Nanobody designs against a halobacterial DUF3006 protein

The target is a DUF3006 domain-containing protein from Halobacteria. Its binding site combines a helix, carrying both hydrophobic and charged side chains, with neighboring strands and loops. All structures and outcomes described here are computed, and no affinity has been measured.

Target sequence: MDGTYTGVIDRIEDGGIAVILLEENEQVIEQVDVPADRLPEPAQTDGGVLSVTFEEGEITSIEYRPDATRDRRESAQAKLDRLSEKLSDREE

Starting nanobody sequence: QVQLQESGGGLVQPGGSLRLSCIASGRNFSIVVAGWFRQVPGKERTFVSGIIWSSGSTYYVNSVKGRFTISRDRAKNTVYLQMNSLKPEDTAVYYCAADIRGSPDTYWGQGTQVTVSS

Predicted complex (target, then binder):
Amino acid sequence: MDGTYTGVIDRIEDGGIAVILLEENEQVIEQVDVPADRLPEPAQTDGGVLSVTFEEGEITSIEYRPDATRDRRESAQAKLDRLSEKLSDREE
Amino acid sequence: QVQLQESGGGLVQPGGSLRLSCIASGRNFSIVVAGWFRQVPGKERTFVSGIIWSSGSTYYVNSVKGRFTISRDRAKNTVYLQMNSLKPEDTAVYYCAADIRGSPDTYWGQGTQVTVSS
Repeated sequence: MDGTYTGVIDRIEDGGIAVILLEENEQVIEQVDVPADRLPEPAQTDGGVLSVTFEEGEITSIEYRPDATRDRRESAQAKLDRLSEKLSDREE
Repeated sequence: QVQLQESGGGLVQPGGSLRLSCIASGRNFSIVVAGWFRQVPGKERTFVSGIIWSSGSTYYVNSVKGRFTISRDRAKNTVYLQMNSLKPEDTAVYYCAADIRGSPDTYWGQGTQVTVSS
């Protein structure tokens, strides 16, 4: 595996392992487990979006993408609003 | 691609409780949002509760607030609906729904019957 992929933090498990879902063409293609202390500090958050670079099957860099993270959070809220019809009501 | 399977429905007396489960299965998928809907025969399916997968933020229609609790287990790709203080008007077929990253479609389970009757 070589190249740069989009990664999304699915969860950080007890014991400090981040489960990252790698994407290609907006499809999940692989799951990788990475020690959480290897992540950039701002990325240690639910649904954080990363750029993950591989060289000869090894991760050589992990970069946090704050704009992509925000865009995904907004898209998730929009999907929920569509499912719930909640956009027009905003009831809690 | 992704399949949803509900379980946990049944017959219960008013004031009783049930816990619904919905397991998502498939290959290399990521849930964005999940939720529960219900349908009474002859009527349209209506929203009950939803959850944003990554943050765990929850949403409920007013008629179930304080009685129902949605939750998820990310490692098991499972969403739950704890239903307490059940009323006859909660009687319906309950459907699990999920939106998956990279797909324009909403995925649905086959439904589980909940009947609240004395």

Residues are numbered sequentially along each chain rather than by an antibody convention. Replaced residues always belong to the nanobody, and the partners named for them belong to the target. The starting nanobody lies against Ala76, Lys79, Leu80 and Leu83 of the target helix and reaches across to Arg11, Glu23 and Val28 on the target strands.

The first design combines Tyr59Glu in CDR2 with Arg101Gln in CDR3. Tyr59 hydrogen bonds to Gln77 and rests on Leu80, while Arg101 forms a salt bridge with Glu23 but also lies against the positive Arg72. Predicted binding is improved, and both replacements are kept. Glu59 retains Leu80, although it sits near the negative Asp81, and Gln101 only grazes the target. Relief of repulsion from Arg72 may contribute, but the two effects cannot be separated.

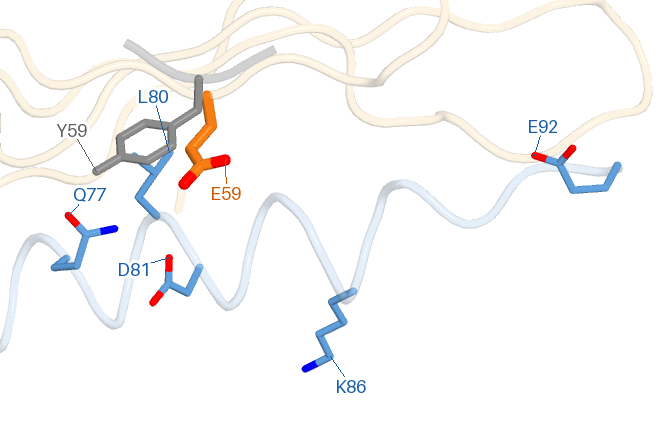
Tyr59Glu near target Gln77, Leu80 and Asp81, with the old side chain in gray, the new one in orange and target residues in blue. Each close-up shows one of several predicted models, with close polar atoms joined by dashes; the text goes by what most predictions agree on, which may be fewer bonds.

The next design adds Asn28Lys in CDR1, Ser55Ile in CDR2 and Thr106Leu in CDR3. Asn28 touches Val28 and Ile29 and hydrogen bonds to the Ile29 backbone, whereas Ser55 and Thr106 have no stable partner at this stage. It outperforms the best design so far in silico, and all three are carried forward. Lys28 preserves the old contacts and adds a salt bridge to Glu30, Ile55 meets Arg73, and Leu106 meets Leu83. Nanobody Asp99 also pairs with Lys79. The added charge pairing and packing plausibly share the credit.

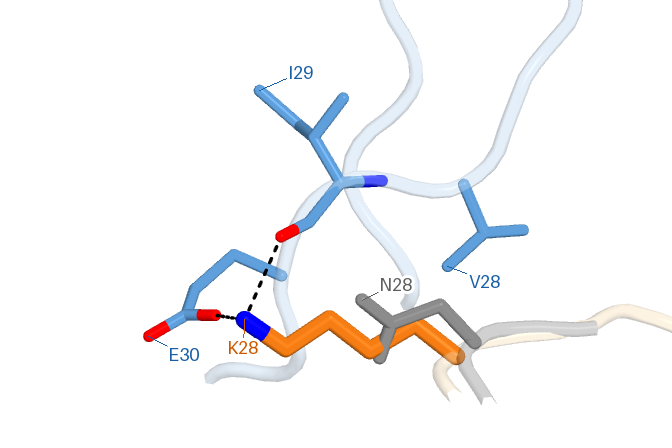
Asn28Lys beside target Val28, Ile29 and Glu30.

Phe29Tyr in CDR1 is paired with Ile52Tyr in CDR2. Phe29 only brushes Leu21 and Val28, while Ile52 sits against Ala76, Gln77 and Leu80. Predicted binding is sharply reduced, and no reliable complex is obtained. A tyrosine ring may not fit against the helix at position 52, though no contacts are available to confirm this.

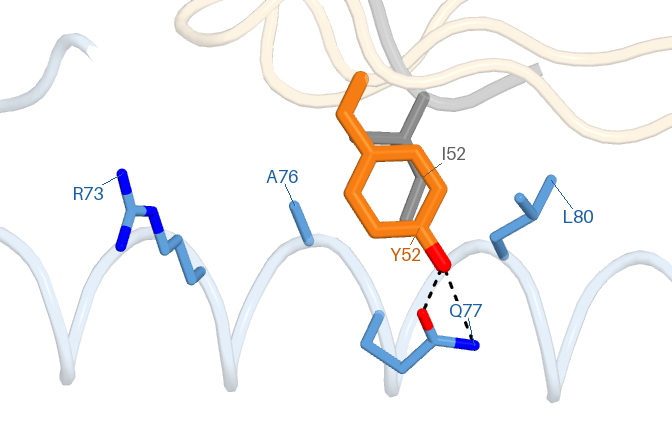
Ile52Tyr with target Arg73, Ala76, Gln77 and Leu80.

Glu59Asn and Asp99Ile, the latter in CDR3, remove two negative charges, one beside Leu80 and Asp81 and the other paired with Lys79. Predicted binding is essentially unchanged, and neither is kept. Asn59 holds Leu80 and hydrogen bonds to Ser84, while Ile99 touches Lys79 without the salt bridge. Nanobody Val33 loses Ala76. The gains and losses may cancel.

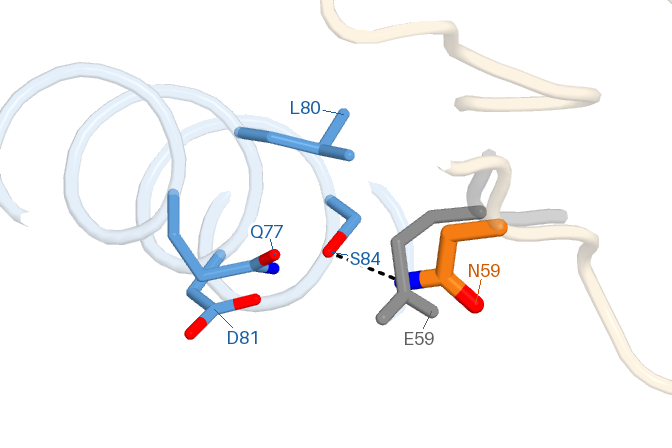
Glu59Asn near target Leu80, Asp81 and Ser84.

Ser54Arg in CDR2 and Gly102Ser in CDR3 replace a serine that skims Asp46 and Gly47 and a glycine whose backbone hydrogen bonds to Gln27. The design performs about as well in silico as the best so far, which stays in place. Arg54 reaches Gly47, Ser102 bonds to the Glu26 backbone instead, and nanobody Glu59 pairs with Lys86. Several hydrophobic contacts with the helix disappear, possibly offsetting these additions.

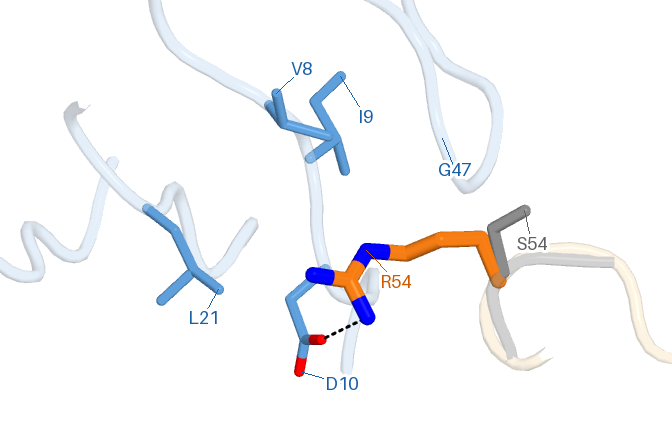
Ser54Arg near target Val8, Asp10 and Gly47.

Another design combines Ile51Val and Glu59Gln, both in CDR2. Ile51 has only marginal contact with Leu80, and Glu59 rests on that leucine near Asp81. Again predicted binding is about the same, and the pair is not adopted. Val51 remains peripheral, while Gln59 hydrogen bonds to Asp81 and Ser84. Exchanging a like-charge contact for hydrogen bonds looks favorable, yet yields no net benefit here.

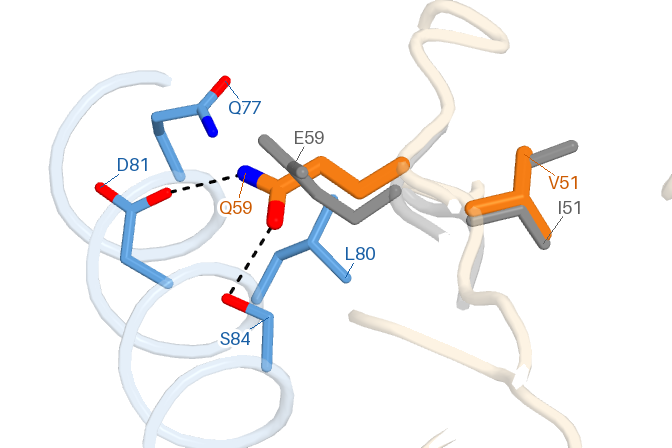
Glu59Gln and Ile51Val with target Leu80, Asp81 and Ser84.

Gly50Ile and Trp53Asn alter CDR2 residues that lightly touch Leu80 and Asp10, respectively. This design underperforms by a wide margin in silico. Ile50 contacts Leu80 and Leu83, but nanobody Val33 and Phe47 both lose Leu80, and Asn53 finds no stable partner. The new side chain at 50 may displace its neighbors from the helix, although losing the tryptophan could also matter.

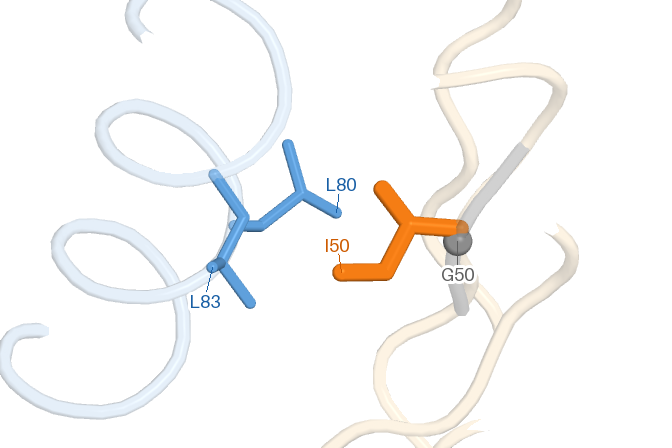
Gly50Ile beside target Leu80 and Leu83.

Ile52Val shortens the side chain lying on Ala76, Gln77 and Leu80, and Ser54Phe enlarges the one at the edge of Asp46 and Gly47. Predicted binding is reduced. Val52 keeps the same partners and Phe54 reaches Val8 and Arg72, but nanobody Lys28 loses its packing on Val28 and Ile29, and nanobody Arg74 loses Arg11. These distant losses suggest a shift in how the nanobody sits.

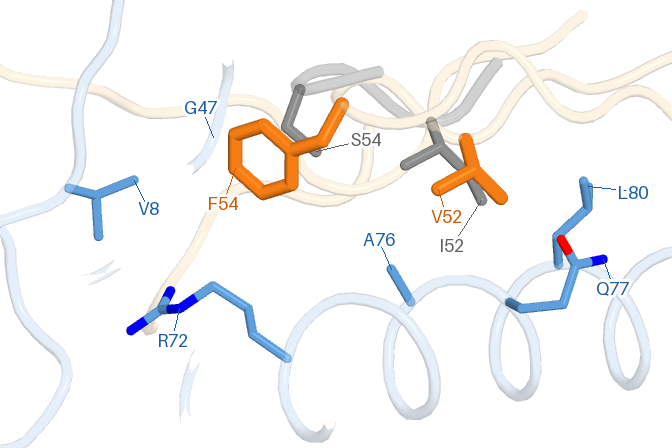
Ile52Val and Ser54Phe with target Val8, Arg72, Ala76, Gln77 and Leu80.

Phe29Val is tested with Ser57Asn and Thr58Pro in CDR2. Phe29 is in slight contact with Leu21 and Val28, as are the other two with Leu80. The combination underperforms in silico. Val29 and Asn57 remain marginal and Pro58 has no stable partner, so the contacts explain little. Removing the ring or introducing proline may disturb the nanobody's own structure.

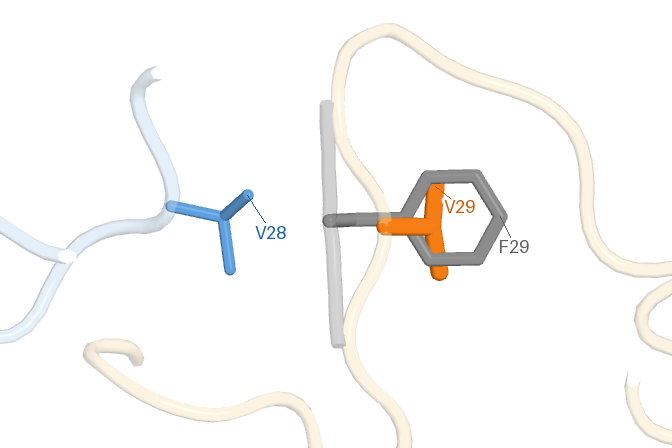
Phe29Val near target Val28.

Gly50Tyr and Ser54Asp change residues that just reach Leu80 and the Asp46–Gly47 loop, respectively. A large reduction in predicted binding follows, with no dependable binding orientation. Tyrosine could crowd the helix, and aspartate could be repelled by Asp46, but both explanations are conjecture.

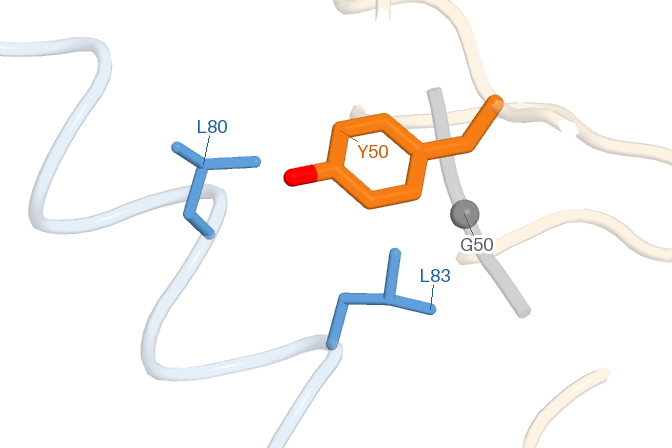
Gly50Tyr beside target Leu80 and Leu83.

Gly50Tyr, next to Leu80, is then combined with Ile55Asp, which replaces the side chain resting on Arg73. This design also falls far behind in silico and gives no credible complex. Every design that enlarges Gly50 fares badly, which points to limited space there, although each carries a second replacement.

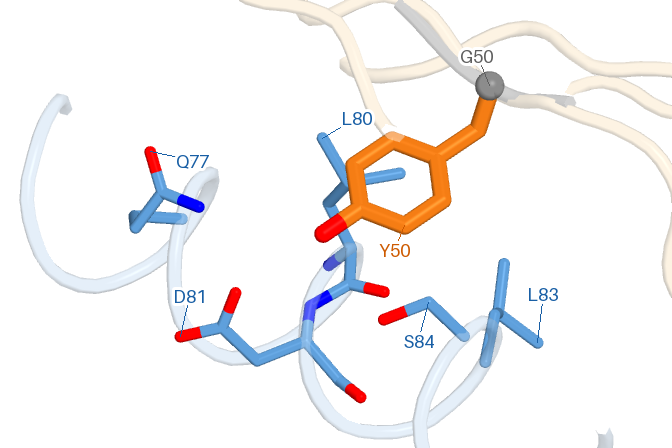
Gly50Tyr, overlaid on the earlier design's pose, with target Leu80, Leu83 and Ser84.

Val33Ala in CDR1 trims a residue contacting Ala76 and Leu80, while Ile55Tyr changes the contact with Arg73. Predicted binding is greatly reduced. Tyr55 hydrogen bonds to Arg73 and reaches Gly47, but Ala33 only grazes Leu83, and nanobody Phe47 loses Leu80. Poorer hydrophobic coverage of the helix probably outweighs the new polar contact.

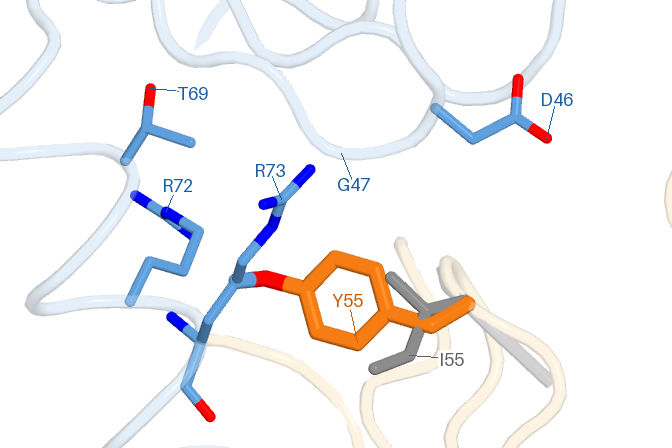
Ile55Tyr with target Asp46, Gly47 and Arg73.

Phe29His and Ser57Phe act on residues at the fringe of the interface, the first near Leu21 and Val28 and the second near Leu80. The result underperforms the best design so far in silico. His29 stays marginal and Phe57 meets Gln77, while nanobody Lys28 loses its packing on Ile29. Phe29 may help support CDR1, but its effect is not isolated.

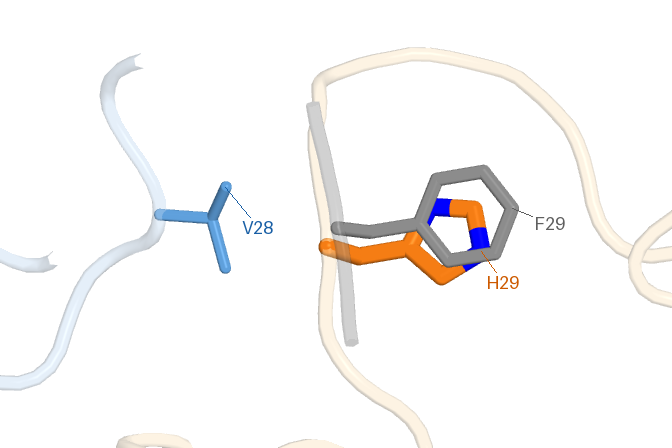
Phe29His near target Val28.

Ile55Leu and Thr58Val replace the isoleucine on Arg73 and a threonine that scarcely reaches Leu80. They leave predicted binding largely unchanged and are not retained. Leu55 keeps Arg73, and Val58 has no lasting contact. Either aliphatic side chain at 55 appears able to lie along the arginine.

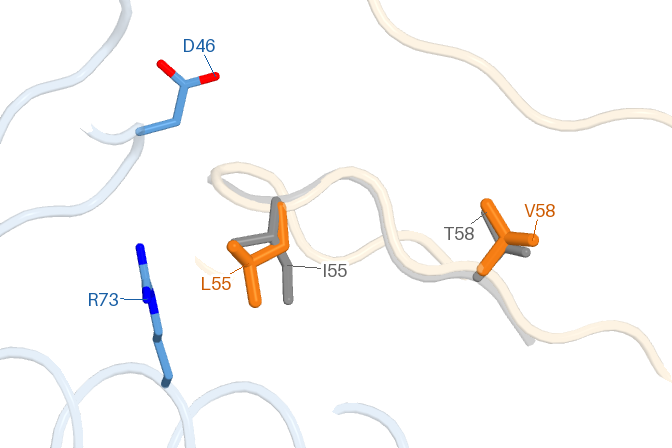
Ile55Leu and Thr58Val with target Asp46 and Arg73.

Ile52Asn and Gly102Arg affect the packing on Ala76, Gln77 and Leu80 and the backbone hydrogen bond to Gln27. In silico, the design underperforms severely. Asn52 only skims the helix, and nanobody Phe47 loses Leu80. Arg102 lies against Glu26 and Gln27 without the hydrogen bond. A polar residue at 52 probably covers the helix poorly, though the loss of glycine may contribute.

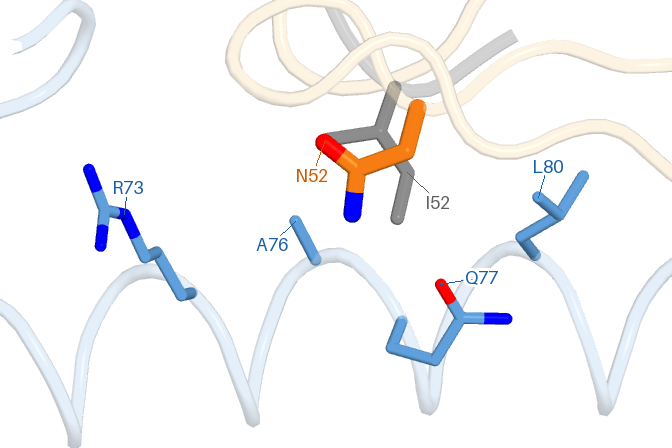
Ile52Asn with target Arg73, Ala76, Gln77 and Leu80.

Ser30Arg and Val32Ile both lie in CDR1, where Ser30 brushes Leu21 and Val28 and Val32 contacts Ala76. Predicted binding is improved, and both are carried forward. Arg30 extends over Val8 and Leu21 and forms a salt bridge with Glu23, despite the nearby Arg72. Ile32 adds Lys79, and nanobody Gln101 now touches Glu23 and hydrogen bonds to the Glu26 backbone. Arginine probably suits this patch because its chain covers hydrophobic residues while its tip meets an acid.

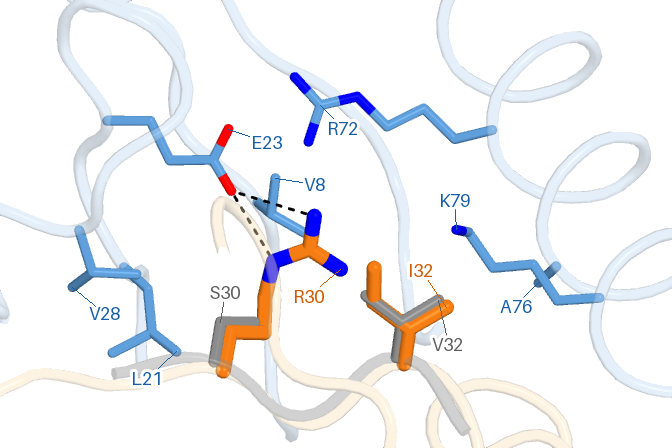
Ser30Arg and Val32Ile with target Val8, Leu21, Glu23, Arg72, Ala76 and Lys79.

Arg30Ser and Glu59Tyr restore two starting residues, replacing the arginine on Val8, Leu21 and Glu23 and the glutamate on Leu80. Predicted binding is much reduced. Ser30 is marginal again, and Tyr59 touches Leu80 without its original hydrogen bond to Gln77. Nanobody Ile32 loses Lys79, and nanobody Gln101 loses Glu23 and Glu26. This suggests that Arg30 organizes the surrounding contacts, although Tyr59 may share responsibility.

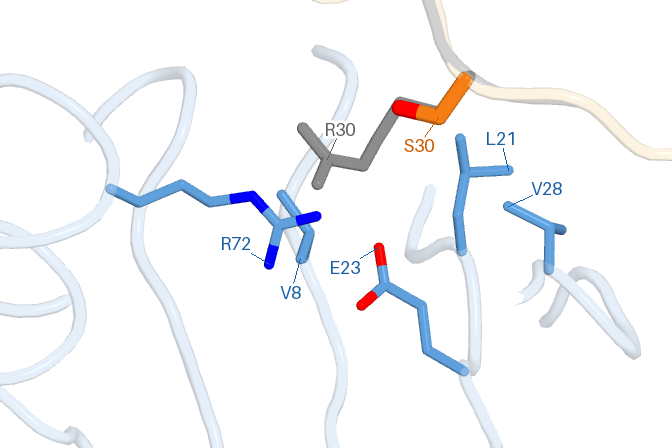
Arg30Ser with target Val8, Leu21, Glu23 and Arg72.

The best design overall carries Asn28Lys, Ser30Arg, Val32Ile, Ser55Ile, Tyr59Glu, Arg101Gln and Thr106Leu. It far outperforms the starting nanobody in silico, and its interface is predicted with confidence.

Final nanobody sequence: QVQLQESGGGLVQPGGSLRLSCIASGRKFRIIVAGWFRQVPGKERTFVSGIIWSIGSTEYVNSVKGRFTISRDRAKNTVYLQMNSLKPEDTAVYYCAADIQGSPDLYWGQGTQVTVSS

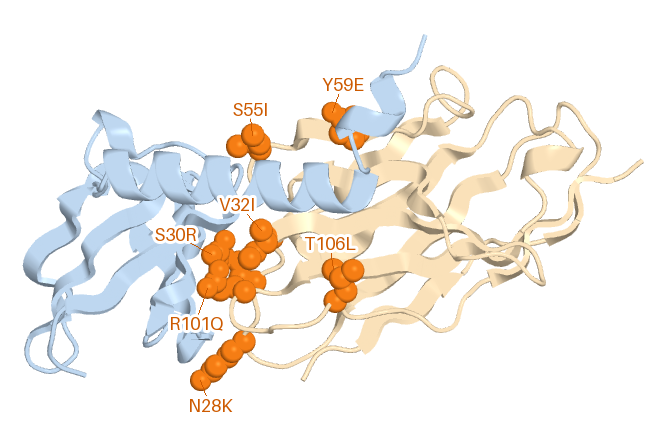
The final complex, with the target in pale blue, the nanobody in pale orange and side chains that differ from the start as orange spheres.

The predictions favor close hydrophobic coverage of target Ala76, Leu80 and Leu83, supplied by nanobody Ile32, Val33 and Ile52 and by framework Phe37 and Phe47. Around this core they favor complementary charges, with nanobody Lys28, Arg30, Arg74 and Asp99 facing target Glu30, Glu23, Asp46 and Lys79, respectively. On the nanobody, position 55 accepts isoleucine or leucine, position 59 tolerates glutamate, asparagine or glutamine, and neutral glutamine serves at 101. The predictions argue against enlarging Gly50, shrinking Val33, or replacing Ile52 or Phe29, and against new contacts that cost existing packing on target Leu80. Because the replacements are always made in combination, each preference for a single position remains an inference.